The target was a JAB domain-containing protein from Bacillus. Its binding site combined helical surfaces, strand residues and loops, and the binder was an antibody Fv.

Target sequence: MKNIICNTRSEKILKINNIALEKINHHLQIKEIDNEAGGVIVGRELISSGNFVIDDISTPLKRDIRKSHFFNKYLPDHQKFIQQKWTESQGTCSYLGEWHTHPEDKPTPSSLDICSWKNVLKRTVCDEVSLFFIIAGNKEIRIWEGFVHDLTIEQIY

Starting binder: VH: DVKLVESGGGLVKPGGSLKLSCAASGFSFRLDEMSWVRQTPEKRLEWVAIIGKKGRSKYYSDSVKGRFTISRDNAKNTLYLQMSSLKSEDTAMYYCTRILPAIYGNAYFDYWGQGTSVTVSS VL: DIQMTQSPASLSASVGETVTITCRASGNIDDGLAWYQQKQGKSPQLLVYNAENLEDGVPSRFSGSGSGTQYSLKINSLQPEDFGSYYCQHGYKLPITFGGGTKLEIK

This is the structural model for those sequences.
Amino acid sequence: MKNIICNTRSEKILKINNIALEKINHHLQIKEIDNEAGGVIVGRELISSGNFVIDDISTPLKRDIRKSHFFNKYLPDHQKFIQQKWTESQGTCSYLGEWHTHPEDKPTPSSLDICSWKNVLKRTVCDEVSLFFIIAGNKEIRIWEGFVHDLTIEQIY
Amino acid sequence: DVKLVESGGGLVKPGGSLKLSCAASGFSFRLDEMSWVRQTPEKRLEWVAIIGKKGRSKYYSDSVKGRFTISRDNAKNTLYLQMSSLKSEDTAMYYCTRILPAIYGNAYFDYWGQGTSVTVSS
Amino acid sequence: DIQMTQSPASLSASVGETVTITCRASGNIDDGLAWYQQKQGKSPQLLVYNAENLEDGVPSRFSGSGSGTQYSLKINSLQPEDFGSYYCQHGYKLPITFGGGTKLEIK
Repeated sequence: MKNIICNTRSEKILKINNIALEKINHHLQIKEIDNEAGGVIVGRELISSGNFVIDDISTPLKRDIRKSHFFNKYLPDHQKFIQQKWTESQGTCSYLGEWHTHPEDKPTPSSLDICSWKNVLKRTVCDEVSLFFIIAGNKEIRIWEGFVHDLTIEQIY
Repeated sequence: DVKLVESGGGLVKPGGSLKLSCAASGFSFRLDEMSWVRQTPEKRLEWVAIIGKKGRSKYYSDSVKGRFTISRDNAKNTLYLQMSSLKSEDTAMYYCTRILPAIYGNAYFDYWGQGTSVTVSS
Repeated sequence: DIQMTQSPASLSASVGETVTITCRASGNIDDGLAWYQQKQGKSPQLLVYNAENLEDGVPSRFSGSGSGTQYSLKINSLQPEDFGSYYCQHGYKLPITFGGGTKLEIK
């Protein structure tokens, strides 16, 4: 899978590390009846540039609830992933958003997806200006950026 | 070892002011969200304020909003709480706390200092 | 605002017993719950977060469970060092609120 680099809403750079893209590609929803996959996104905002790097993602874990149209993370298990990445990075890598799959080629967020993303933006206690939301379809990955301060969400990739 | 040391507490009359300080060591202070939590004489725990790692975002409980100001100096590894218009109900032990990095930015306090006592009395 | 109701307010137990403390939220907190231990004369210490994640260094005899609005802390095989006060706290959204506490005393 090709590296992804795109512009943020503030004309900065978002880069997704290859490790994250490889994990997404492994879990694509090839058939309509396949279970939805998803997880959390971890990464960092670079202090000097204001650019973002998505360093890694979690993937479906044993206690997650998975259906063809539904993915619900078992929070405590994905938290262990976040804690591991935070420790390994000496505190620079933290929660930066969420990802999941859709079975269609060119993914479009549902009203439930949008509602969930706004709820995450509203409740997040952090200095990050943005969170990122990824939907992976069978032919395209699409990326939305949400501003924490005004709860607005726009597609950036 | 993580260490948080509060200072600046004391006895003050209603309407008075105090500034609390918290000296941090043993971790990269500039990378962590910080908070003040207080414990009343009745042993109830009350959240007071949260500040983001860059000092950009500040959040206050309704009981202190407009009267207290949280701040940080990342060059000095120090957290502050400026308290003004103090009331008798502000009497408490004030703890400097660190926020655990959590999913959705959920706020949990994984390290607490020893506290500094504030008494507001006539 | 979400209020946390903790019970019991006090509890007497012997070393070796198993105890459970409960915490109820006035609204759904989606596992956004922590438990703290406070020994006499000391500051609180984090035991559990996200309902069931154990903080590093906390003995495995402590466990958290629950979902939605109902949560519990279980302490298996009480040790002398486990006596003190216990608080639940939601971190789900602002404002952050704590339960009223449970004082665990030796019988």

No experiment stood behind these structures or outcomes; all were computed. Numbering ran sequentially along each chain, and residues named without a heavy-chain or light-chain label belonged to the target. Each candidate was compared with the parent sequence, the best design up to that point.

The first candidate, heavy-chain Glu33Asp + Gly52Asp, altered CDR-H1 and CDR-H2 residues that both grazed the target's Asp127. With this pair, the binder was predicted to bind less avidly. The aspartate at heavy-chain 33 lay against Asp127, and heavy-chain Lys53 and Lys54 lost their backbone hydrogen bonds to it. Repulsion between like charges probably disturbed the loop.

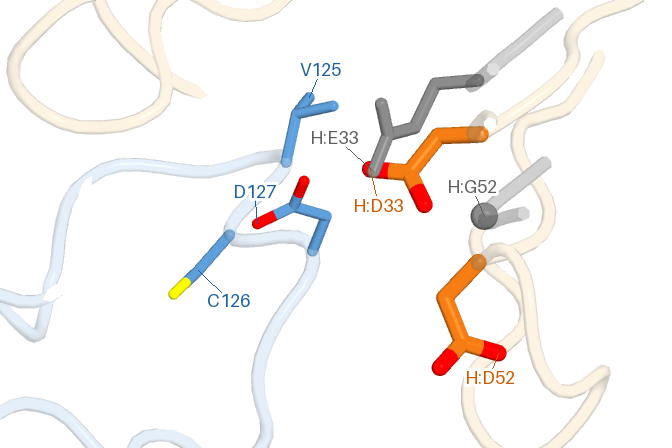
Heavy-chain Glu33Asp + Gly52Asp beside Val125, Cys126 and Asp127, with old side chains gray, new ones orange and target residues blue. In every panel, a dashed line is a polar contact in that particular model; the text counts only contacts that most of the models share.

Heavy-chain Leu31Tyr + light-chain Tyr92Asp replaced a leucine resting on Gly91 and a CDR-L3 tyrosine that packed against Arg123 and hydrogen-bonded to it through the backbone. Together they weakened predicted binding. The new tyrosine also reached Thr92 and the aspartate formed a salt bridge with Arg123, but heavy-chain Asn106 lost its hydrogen bond there. Charge pairing may have been poor compensation for the original contacts.

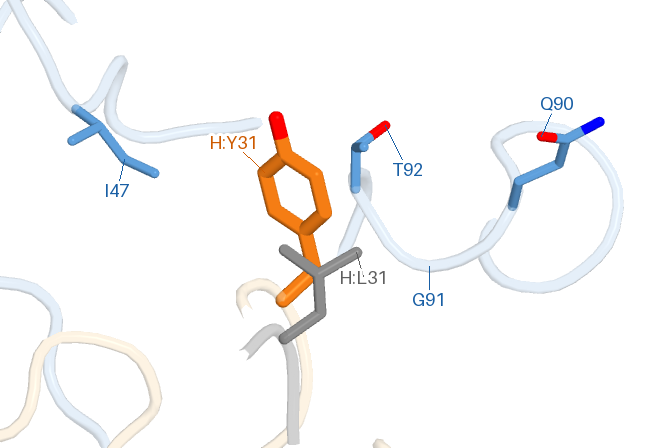
Heavy-chain Leu31Tyr near Gln90, Gly91 and Thr92.

In heavy-chain Ile50Phe + Ile103Leu, the first isoleucine had brushed Val125, while the second, in CDR-H3, nestled among Val40, Leu75, Ile82 and Tyr95. The modelled grip loosened sharply. No reliable binding mode emerged, so neither substitution could be singled out.

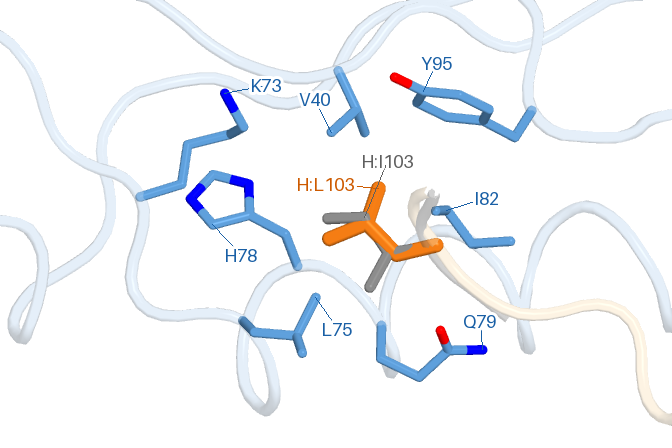
Heavy-chain Ile103Leu among Val40, Leu75, Ile82 and Tyr95.

Heavy-chain Gly55Asn + Ala102Thr enlarged a glycine whose backbone bonded to Asp127 and an alanine lightly touching Gln79 and Tyr95. The predicted bond with the target was far weaker than in the parent sequence. The complex could not be modelled confidently; perhaps one of these loop positions lacked room.

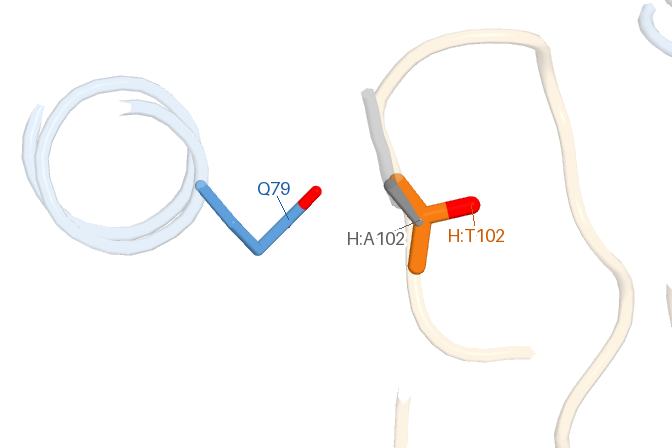
Heavy-chain Ala102Thr beside Gln79.

Heavy-chain Lys53Arg + Ile103Leu revisited the same CDR-H3 isoleucine and changed a lysine that formed a salt bridge with Glu128. This binder was expected to bind less avidly. Leucine kept the hydrophobic contacts, but arginine made only a backbone hydrogen bond to Glu128, and neighbouring contacts with Cys126 and Asp127 thinned, a plausible source of the loss. Leucine's fit also suggested that the heavy-chain phenylalanine had contributed to the earlier collapse.

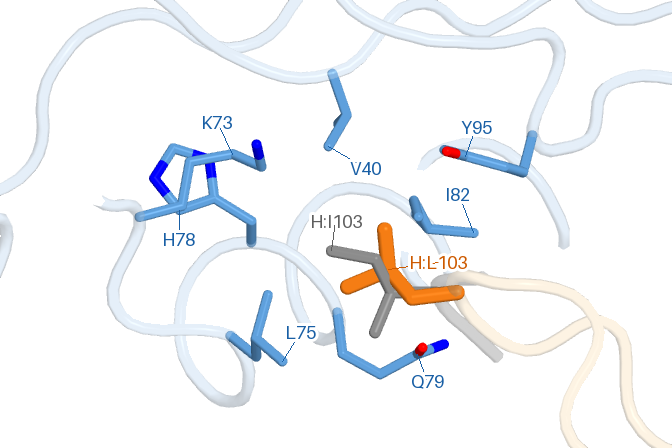
Heavy-chain Ile103Leu with Val40, Leu75, His78, Gln79, Ile82 and Tyr95.

Heavy-chain Leu100Gln + light-chain Asp30Ser changed marginal contacts, the leucine's with Gln83 and the aspartate's with Leu75 and Arg123. The pair weakened computed binding. No dependable structure was available to explain why.

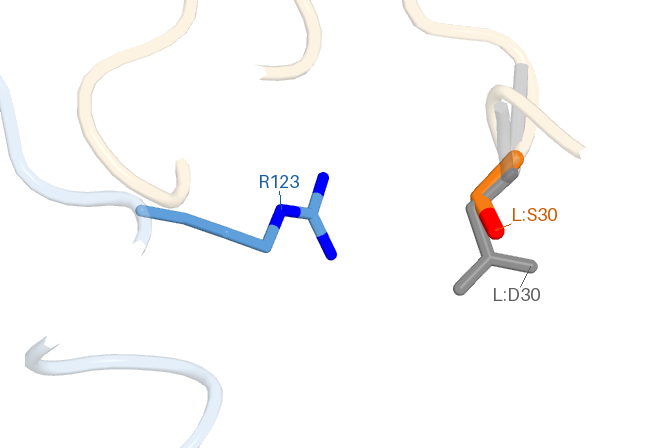
Light-chain Asp30Ser near Arg123.

Heavy-chain Leu100Ile + light-chain Tyr49Arg altered that leucine again, along with a framework tyrosine lying against Gln79. The predicted grip loosened greatly. Placement on the target became uncertain, possibly because a flexible cation replaced an aromatic surface, or because branching near the backbone strained CDR-H3.

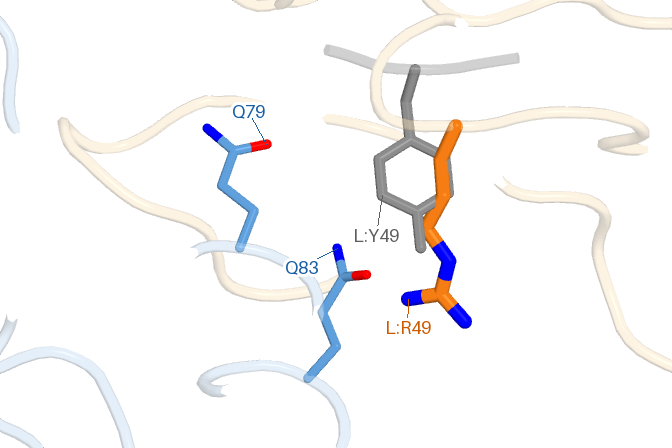
Light-chain Tyr49Arg near Gln79 and Gln83.

Heavy-chain Ser57Asp + light-chain Asn53Gly removed a serine hydrogen-bonded to Cys126 and Asp127 and an asparagine contacting Pro76 and Gln79. The computed bond was about as strong as in the parent sequence, which was retained. The aspartate faced the like charge of Asp127 and the glycine scarcely reached Pro76. New packing by heavy-chain Arg98 on Trp86 and heavy-chain Leu100 on Gln83 may have offset these losses.

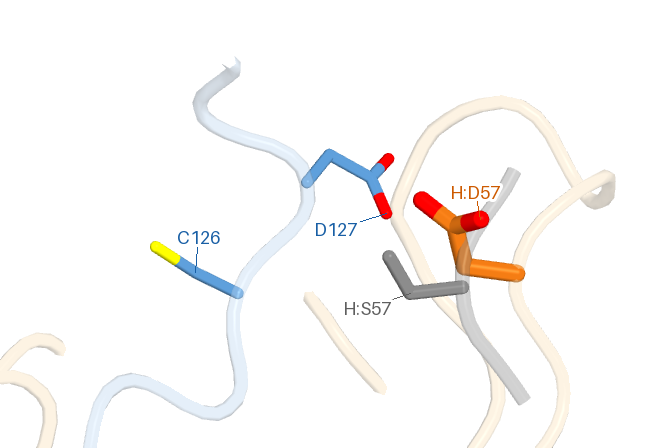
Heavy-chain Ser57Asp beside Cys126 and Asp127.

Heavy-chain Pro101Ile + light-chain Asn50His replaced two hydrogen-bond partners of Gln79; the proline bonded through its backbone and also rested on Trp86. With these substitutions, the binder was predicted to bind far less avidly. No credible complex resulted. Losing proline's rigidity could have unsettled CDR-H3, although the histidine was not tested separately.

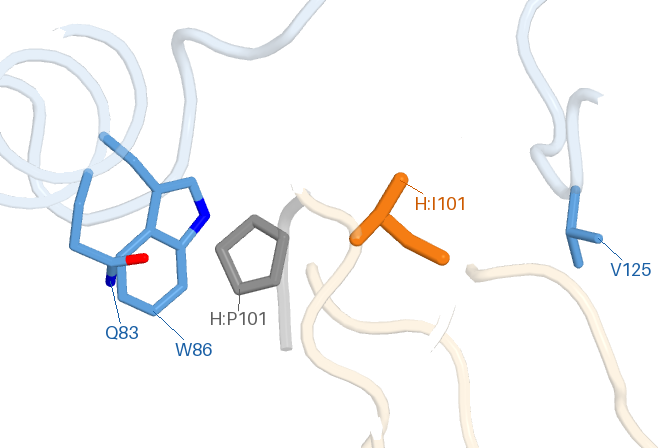
Heavy-chain Pro101Ile laid onto the parent's pose, near Gln83, Trp86 and Val125.

Heavy-chain Pro101Tyr + Ala102Leu put bulky residues in place of that proline and the alanine beside Gln79 and Tyr95. This greatly weakened predicted binding. Again the orientation was unresolved, consistent with a stretch of loop that needed compact residues.

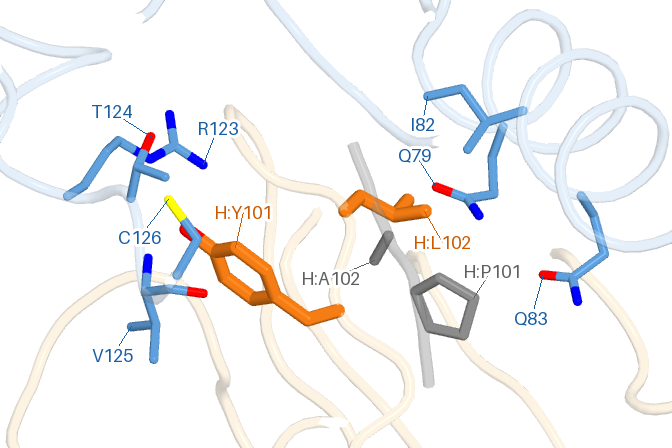
Heavy-chain Pro101Tyr + Ala102Leu laid onto the parent's pose, near Gln79, Ile82, Arg123 and Val125.

Heavy-chain Asn106Tyr + light-chain Asp31Tyr exchanged an asparagine hydrogen-bonded to Arg123 and a CDR-L1 aspartate just reaching Pro76. The modelled grip tightened greatly, and this candidate became the parent sequence. The light-chain tyrosine spread across Tyr74, Leu75 and Pro76, whereas the heavy-chain tyrosine made only glancing contacts. Light-chain Asp30 also gained a salt bridge with Arg123. Covering a nonpolar patch with an aromatic ring seemed the likeliest benefit, though the substitutions came together.

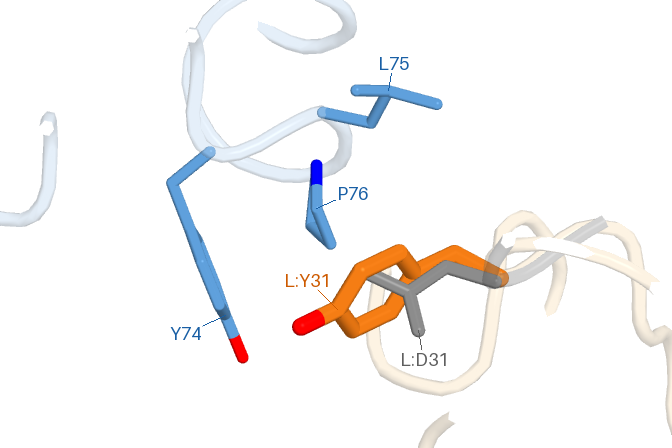
Light-chain Asp31Tyr against Tyr74, Leu75 and Pro76.

Heavy-chain Ala102Ser + Tyr106Leu changed the alanine beside Gln79 and Tyr95 and the new tyrosine skirting Leu75 and Arg123. The predicted bond was about as strong as before, and the parent sequence stayed. Both replacements touched the target only lightly, suggesting that serine was small enough and that this aromatic ring was dispensable.

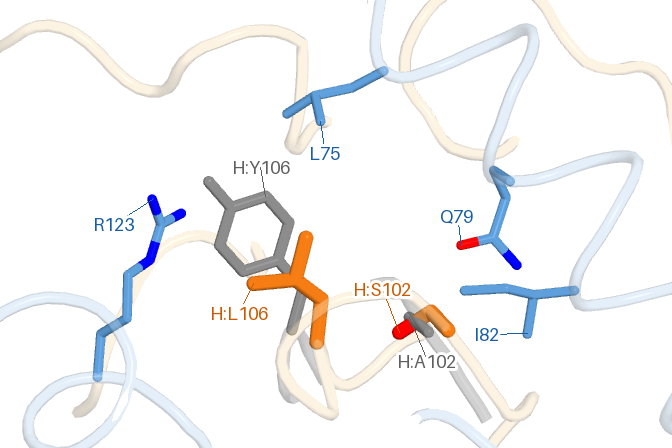
Heavy-chain Ala102Ser + Tyr106Leu near Leu75, Gln79, Ile82 and Arg123.

Heavy-chain Asp32His + Tyr106Asn replaced a CDR-H1 aspartate at the edge of Trp86 and returned the same peripheral tyrosine to asparagine. The binder was expected to bind more avidly, and both substitutions were carried forward. Histidine packed on Trp86, asparagine regained its hydrogen bond to Arg123, and heavy-chain Tyr104 formed a backbone hydrogen bond with Val125. Any of these could have outweighed the loss of the light-chain Asp30 salt bridge.

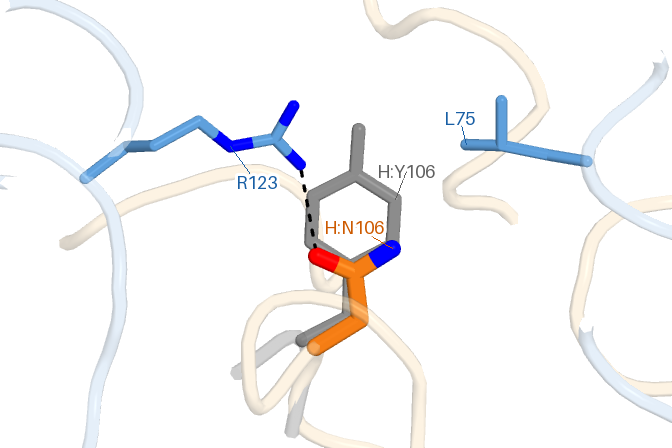
Heavy-chain Tyr106Asn beside Leu75 and Arg123.

Heavy-chain Gly105Tyr + light-chain Tyr31His altered a glycine grazing Thr124 and Val125 and the tyrosine covering Tyr74, Leu75 and Pro76. The pair left predicted binding essentially as it was and was not adopted. The new tyrosine packed on Tyr95, Thr124 and Val129, but histidine held only Pro76, and heavy-chain Lys53 lost its salt bridge. Gains and losses apparently cancelled.

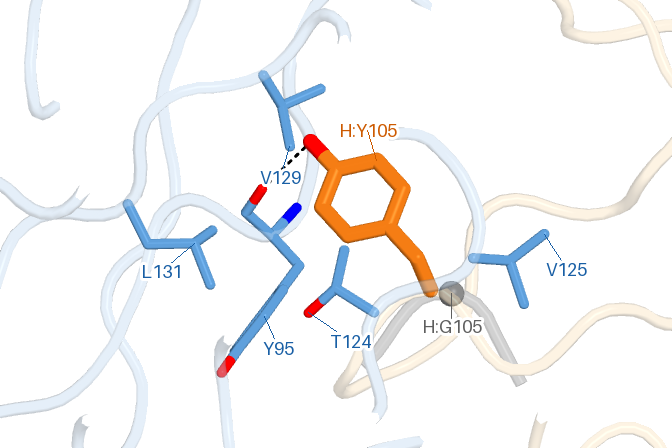
Heavy-chain Gly105Tyr among Tyr95, Thr124, Val125 and Val129.

Heavy-chain Tyr104Trp + Asn106Thr changed a tyrosine set among Leu75, Tyr95, Glu98, Val120 and Arg123, together with the asparagine bonded to Arg123. The computed grip loosened. Tryptophan kept most of the packing and a hydrogen bond to Glu98 but lost the backbone bond with Val125, while threonine made no lasting contact. The larger ring may have shifted the loop, and threonine's shorter reach probably cost the Arg123 bond.

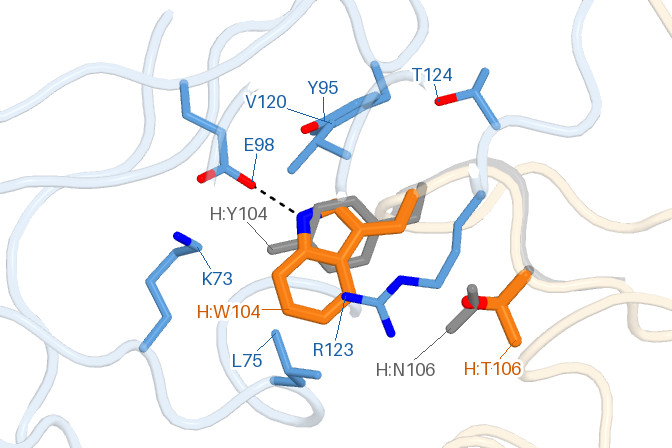
Heavy-chain Tyr104Trp + Asn106Thr near Leu75, Tyr95, Glu98, Val120 and Arg123.

Heavy-chain Gly52Ser + light-chain Glu52Leu replaced the glycine next to Asp127 and a CDR-L2 glutamate that formed a salt bridge with Arg63 and a hydrogen bond with Tyr74, despite lying near Asp77. The predicted bond was weaker than in the parent sequence. Serine hydrogen-bonded to Asp127, but heavy-chain Lys54 and Arg56 lost contacts, and leucine kept only the packing on Tyr74 and Pro76. Crowding in CDR-H2 and the missing polar bonds were both plausible causes.

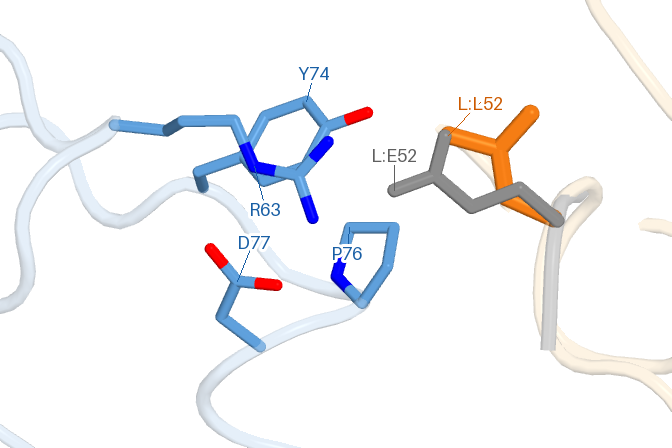
Light-chain Glu52Leu near Arg63, Tyr74, Pro76 and Asp77.

The best design overall differed from the start by heavy-chain Asp32His + light-chain Asp31Tyr. It was predicted to bind far more strongly, with a confidently modelled interface.

Final binder: VH: DVKLVESGGGLVKPGGSLKLSCAASGFSFRLHEMSWVRQTPEKRLEWVAIIGKKGRSKYYSDSVKGRFTISRDNAKNTLYLQMSSLKSEDTAMYYCTRILPAIYGNAYFDYWGQGTSVTVSS VL: DIQMTQSPASLSASVGETVTITCRASGNIDYGLAWYQQKQGKSPQLLVYNAENLEDGVPSRFSGSGSGTQYSLKINSLQPEDFGSYYCQHGYKLPITFGGGTKLEIK

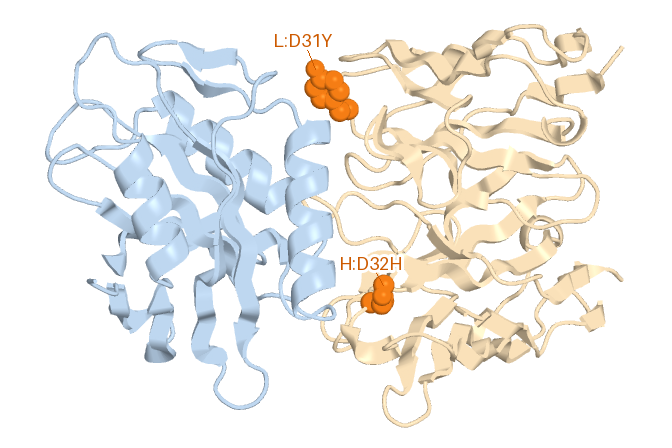
The final complex, with the target pale blue, the binder pale orange and side chains differing from the start as orange spheres.

Taken together, the predictions favored a hydrophobic and aromatic core, with heavy-chain Ile103 and Tyr104 against Leu75 and Tyr95, supported by heavy-chain Pro101 and a small residue at heavy-chain 102. At the margins they favored rings, light-chain Tyr31 over Tyr74 to Pro76 and heavy-chain His32 on Trp86. Acidic Glu45 and Glu128 were matched by heavy-chain Lys53, Lys54 and Arg56, while heavy-chain Asn106 and light-chain Tyr92 engaged Arg123, and light-chain Glu52 paired with Arg63.

Because substitutions came in pairs, the cautions were tentative. The predictions argued against bulk at heavy-chain 101 and 102, replacing the glycines at heavy-chain 52 and 55, disturbing heavy-chain Leu100 or light-chain Tyr49 and Asn50 along the helix bearing Gln79, and gaining a contact at the expense of established hydrogen bonds and salt bridges. Added acid near Asp127 brought no predicted benefit.